The target was a HicB-like protein from Coprobacillaceae, the antitoxin of a toxin-antitoxin system. Its binding site ran from strands and a neighboring loop onto a helix carrying both hydrophobic and acidic side chains.

Target sequence: MALPRKLIYPAVFSYDDGICVYFPDVDGCYSQADSTEEAFYMAKDALELVLEDYIFNMFEDAPKPSQIKDIKVESNQCVALIEVDVDKLIKRNSSKTINKTLTLPSWLNELGIKNKLNFSKILQDGIKKELGI

Starting sequence of the 77-residue minibinder: SADEEFEAFAKGLSIPELQALRKEMFANIFSLQFQIRAAQAEGASPEEIASLKRQLKDANRLFKIREDVLDAKKRAQ

The binder met this site with its second helix (including positions 22–40) and its third (46–75). All structures and outcomes described here were computed, and remain predictions untested by experiment.

The first variant combined R22Q and F30D, and the model indicated a much stronger interface. F30 had packed on target M42, whereas aspartate only grazed M42 and Q32. Glutamine at 22 kept a faint touch on target D17, and binder N60 gained a hydrogen bond to the target Y30 backbone. Lost packing hardly explained the gain, and neither swap could be credited alone. This variant became the current lead.

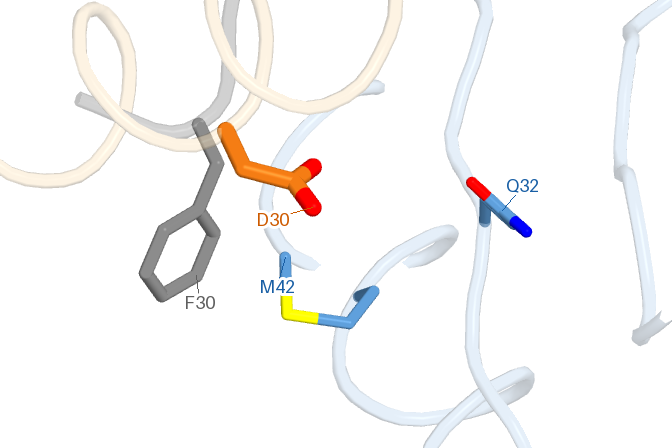
F30D beside target Q32 and M42, with the old side chain gray, the new one orange and target residues blue. In every panel, a dashed line is a polar contact in that particular model; the text follows the consensus of the predictions, so the two can differ.

D30I with K57M was predicted to bind far more loosely than the current lead. Isoleucine packed on target Q32, but uncharged methionine gave up the salt bridge from K57 to target D53. Binder K53 also lost its bridge to target E52, suggesting that extra packing was poor payment for charge pairing.

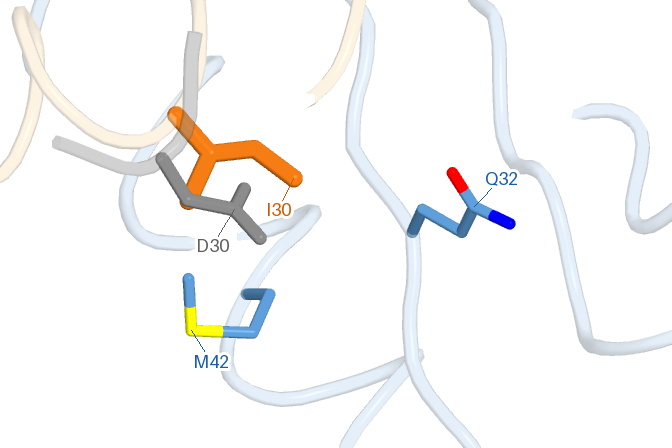
D30I with target Q32 and M42.

Q33L with K64L fell far short of the current lead in the prediction. Q33 had lightly touched target Y30, M42, A46 and L49, while K64 had packed on Y30. The variant could not be placed reliably, so the cost of either leucine remained unclear.

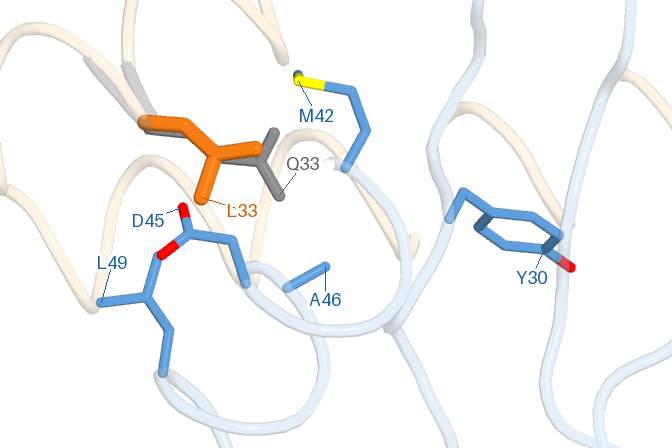
Q33L laid onto the earlier design's pose, near target Y30, M42, D45, A46 and L49.

According to the prediction, I36W with F63K bound much worse. I36 had rested on target L49 and F63 on target Y30. No dependable arrangement emerged; tryptophan may have been too bulky, or lysine a poor substitute for an aromatic ring.

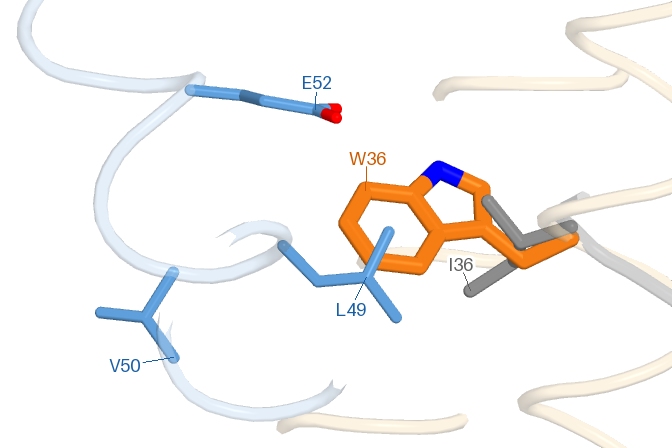
I36W laid onto the earlier design's pose, near target L49, V50 and E52.

When F26N and I29F were introduced, predicted affinity fell sharply. F26 had covered target C20, Y30, S31 and Q32, and I29 had brushed Y30. The binder's position became uncertain, possibly because small, polar asparagine could not cover that patch, although the larger residue at 29 might also have interfered.

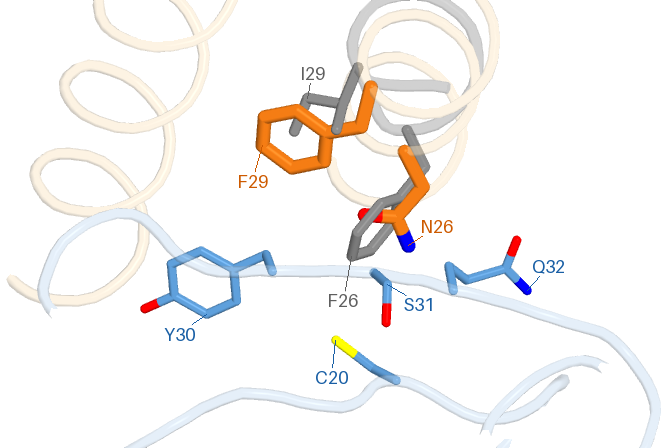
F26N and I29F with target C20, Y30, S31 and Q32.

F26L with D30E was expected to bind more tightly than the current lead. Leucine retained packing on target C20 and Q32, and glutamate, one carbon longer than aspartate, packed on target M42. Binder Q33 gained a hydrogen bond to the target Y30 backbone. A smaller hydrophobe at 26 seemed sufficient, and both swaps were carried forward.

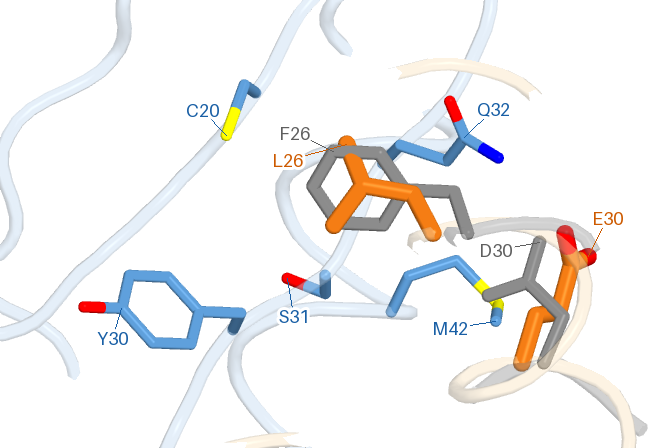
F26L and D30E with target C20, Y30, S31, Q32 and M42.

The model indicated that L26F with N60S greatly weakened the interface. The restored phenylalanine only skimmed target S31 and Q32, without leucine's packing on C20. Serine still touched target G28 but lost asparagine's hydrogen bond to that backbone and its packing on Y30. Either loss could have mattered.

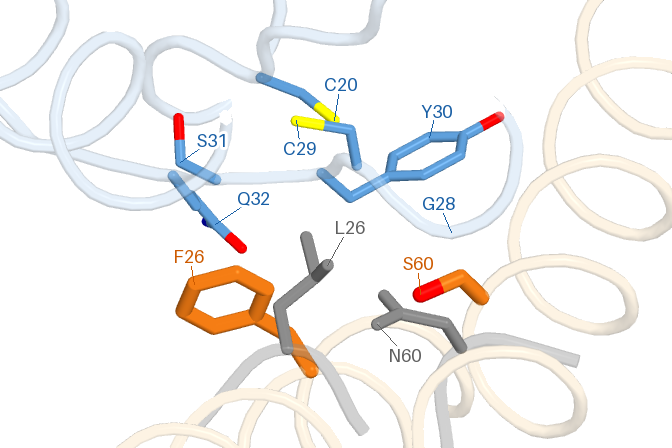
N60S and L26F with target C20, G28, C29, Y30, S31 and Q32.

K53H with N60W was probably far looser than the current lead. Histidine packed on target L49 and D53 in place of lysine's salt bridges to E52 and D53. Tryptophan spread over target Y22, D27, G28 and Y30, but the binder shifted and its L26 left target C20 and Q32. The large ring may have found room at the expense of the wider fit.

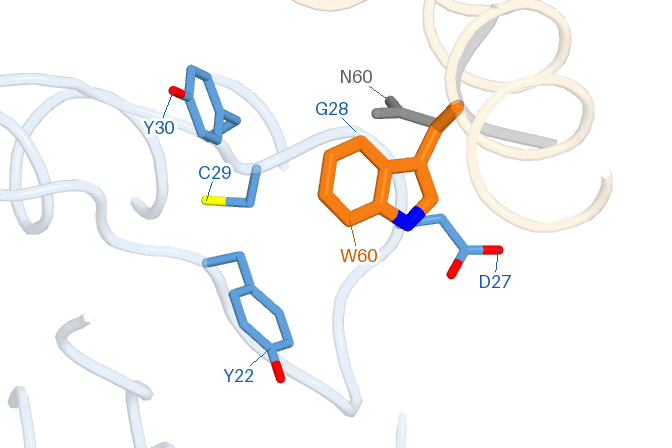
N60W with target Y22, D27, G28, C29 and Y30, the old binder laid onto the new pose.

K53F with F63M also ranked far below the current lead in predicted binding. Methionine still packed on target Y30. Phenylalanine at 53 lay against target L49 and D53 but could form no salt bridges, again suggesting that this acidic stretch preferred a positive partner.

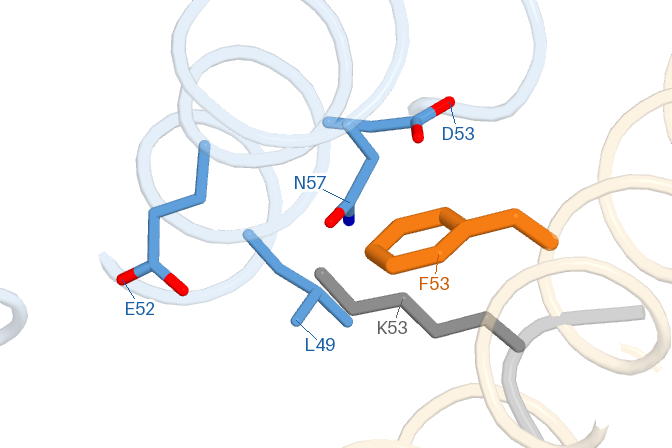
K53F with target L49, E52, D53 and N57.

According to the prediction, the set A27Y, K57N, N60M and F63T bound worse. Tyrosine packed on target Q32, methionine on G28, C29 and V50, and threonine on Y30. However, the salt bridge from position 57 to target D53 disappeared, as did hydrogen bonds from binder N60 to target G28 and binder Q40 to target E52. The new packing apparently did not compensate.

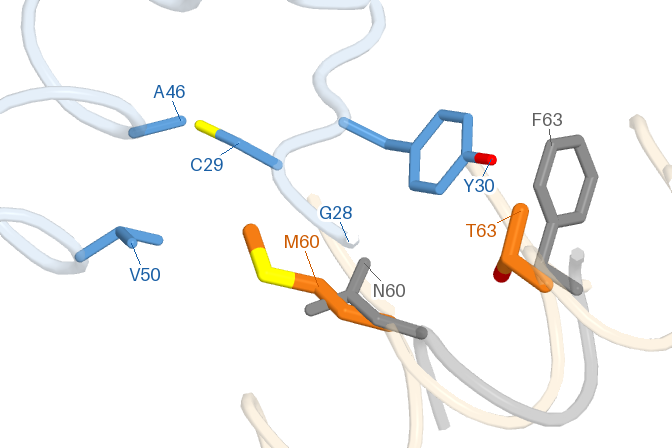
N60M and F63T with target G28, C29, Y30, A46 and V50.

With K23L, I29L, I36L and F63H in place, computed affinity dropped steeply. I29 and F63 had both packed on target Y30, while K23 had grazed target D17 and Q32, and I36 target L49. Disturbing two partners of one tyrosine may have been costly, but there was no trustworthy structure to confirm it.

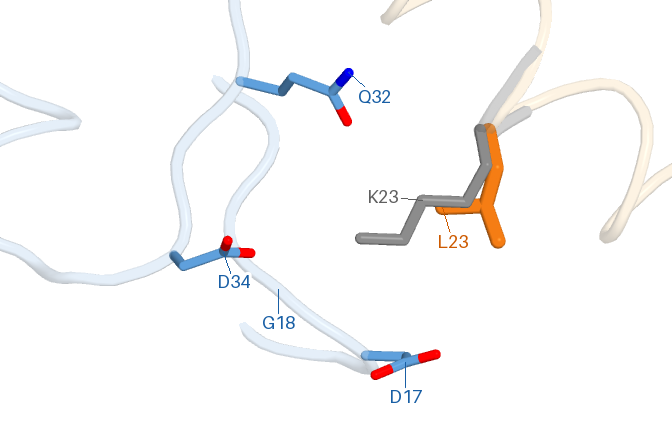
K23L laid onto the earlier design's pose, near target D17, G18, Q32 and D34.

One would have expected K23E with F63T to bind much more weakly. Glutamate made no lasting contact and put a negative charge where lysine had approached the target's acidic D17. Threonine still touched target Y30, though with less surface to offer than phenylalanine, and binder N60 lost its packing there.

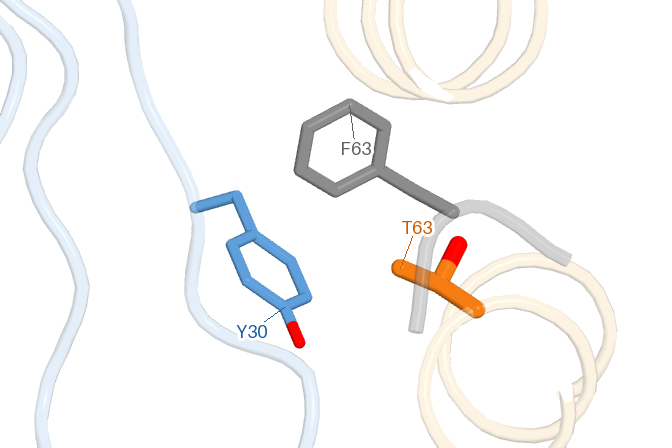
F63T with target Y30.

The model indicated that Q33R with I36V strengthened the interface. Arginine preserved glutamine's hydrogen bond to the target Y30 backbone and packing on L49, adding packing on A46 and a salt bridge to D45. Its long chain and charged tip plausibly suited this mixed surface. Valine packed on target L49, which isoleucine had only brushed. Although binder R37, K53 and K57 each lost a salt bridge, this variant became the current lead.

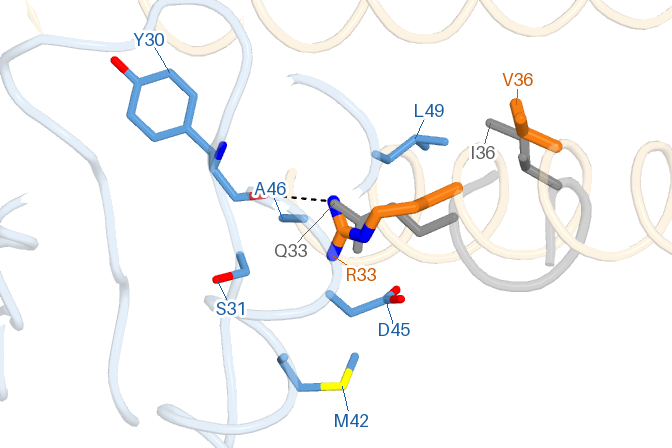
Q33R and I36V with target Y30, S31, M42, D45, A46 and L49.

L26F with K53V was predicted to be much looser. Phenylalanine added packing on target Y30 and S31, but the hydrogen bond from the binder K23 backbone to target Q32 was lost. Valine could not keep lysine's salt bridge to target D53, and binder K57 taking up that pairing did not rescue the variant.

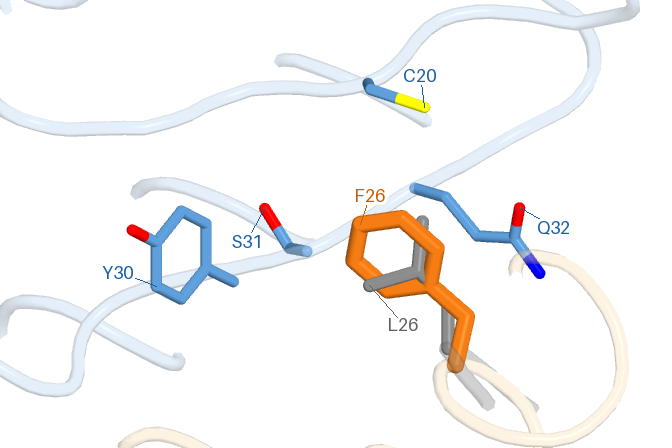
L26F with target C20, Y30, S31 and Q32.

R33V with R37F fell far behind the current lead in the calculation. Both arginines had formed salt bridges to target D45 and packed on L49, with R37 also pairing with E52. The variant had no convincing placement. Removing R37 would have relieved its closeness to the like-charged target R92, but the lost charge pairs probably mattered more.

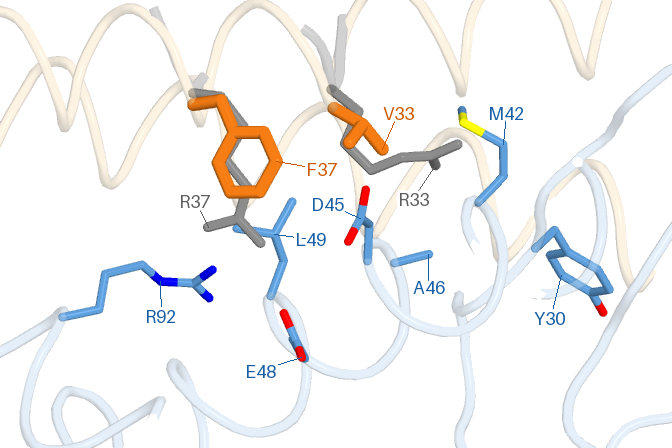
R37F and R33V with target Y30, M42, D45, A46, E48, L49 and R92.

According to the prediction, L26I with A27L bound far worse. Isoleucine extended the packing at 26 to target Y30 and S31, and leucine pressed on Q32, which alanine had scarcely reached. Meanwhile, the binder K23 backbone lost its hydrogen bond to target Q32, and binder N60 lost its hold on target Y30. Crowding beside the strand was a possible cause.

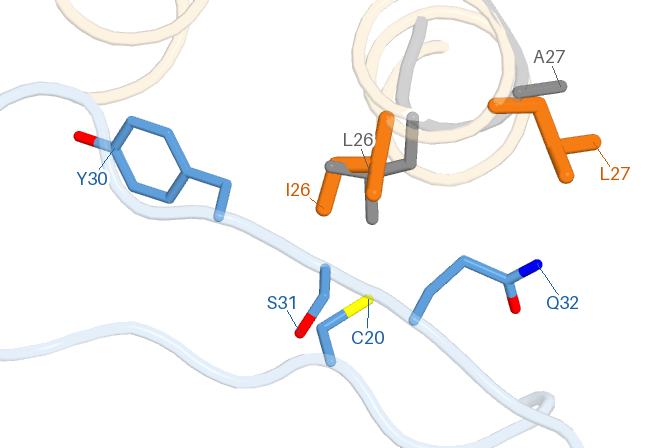
L26I and A27L with target C20, Y30, S31 and Q32.

When N60A and R75K were introduced, predicted affinity held about level, and the current lead was retained. Position 75 made no stable target contact with either residue. Alanine kept the packing on target G28 and Y30 without asparagine's hydrogen bonds to the C29 and Y30 backbone, so those bonds appeared dispensable in this design.

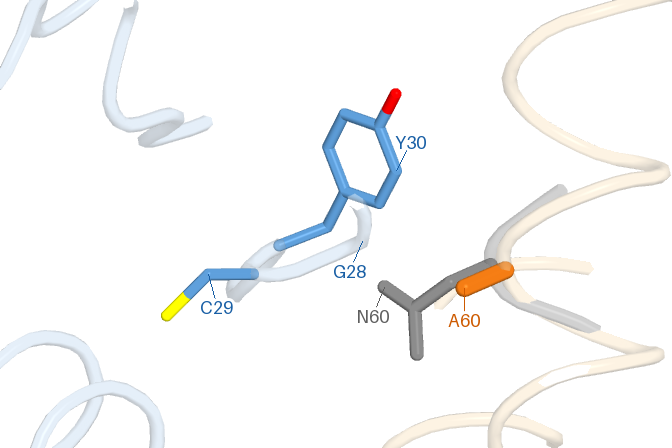
N60A with target G28, C29 and Y30.

E30D, A38G, P46E and L56F together were expected to tighten binding. Phenylalanine packed on target L49, which leucine had only grazed. Aspartate withdrew from target M42, while binder F34 gained packing there and binder I29 on target Y30. Position 38 stayed clear of the target, and glutamate at 46 lightly touched target K96. Fuller hydrophobic coverage may have outweighed the loss of binder R33's hydrogen bond to target Y30 and of salt bridges from binder K23 and K53, though no swap was isolated. All four were kept.

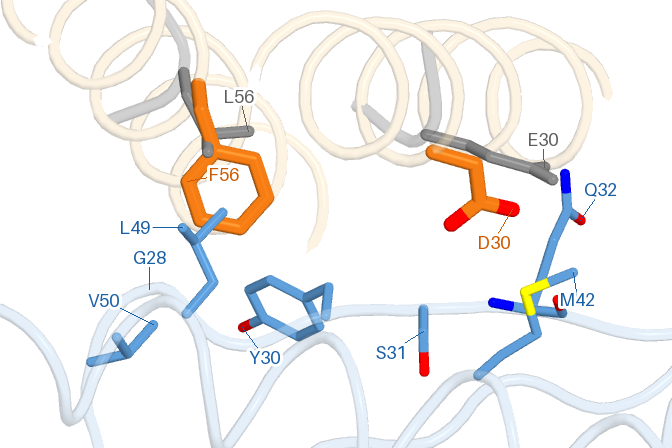
L56F and E30D with target G28, Y30, S31, Q32, M42, L49 and V50.

This last variant was the best overall, with a confidently modelled interface and far better predicted binding than the starting design. It differed from the start by R22Q, F26L, F30D, Q33R, I36V, A38G, P46E and L56F.

Final sequence: SADEEFEAFAKGLSIPELQALQKEMLANIDSLRFQVRGAQAEGASEEEIASLKRQFKDANRLFKIREDVLDAKKRAQ

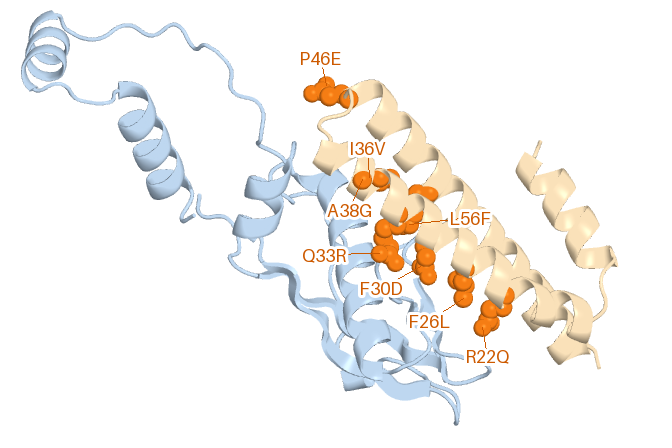
The final complex, with the target pale blue, the binder pale orange and side chains that differ from the start as orange spheres.

For this target, the predictions favored hydrophobic packing bordered by positive charge. On the helix, target L49 was covered by binder V36, F56 and the carbon chains of R33 and R37, and target M42 by binder F34. The acidic target residues D45, E52 and D53 were best met by arginines at binder positions 33 and 37 and lysines at 53 and 57, with binder Q40 hydrogen bonding to E52. At the strands and loop, the predictions favored leucine at 26 against target C20 and Q32, and binder I29, F63 and K64 around target Y30. Position 30 did best with an acidic side chain, for reasons the contacts left unclear, while 60 accepted asparagine or alanine.

The changes to avoid, each seen only alongside other swaps, were neutral replacements for those arginines and lysines, loss of K23 or F63, tryptophan at 36 or 60, and added bulk at 26 or 27. Extra packing alone was no guarantee of better predicted binding, particularly when it came at the cost of charge pairs on the target helix.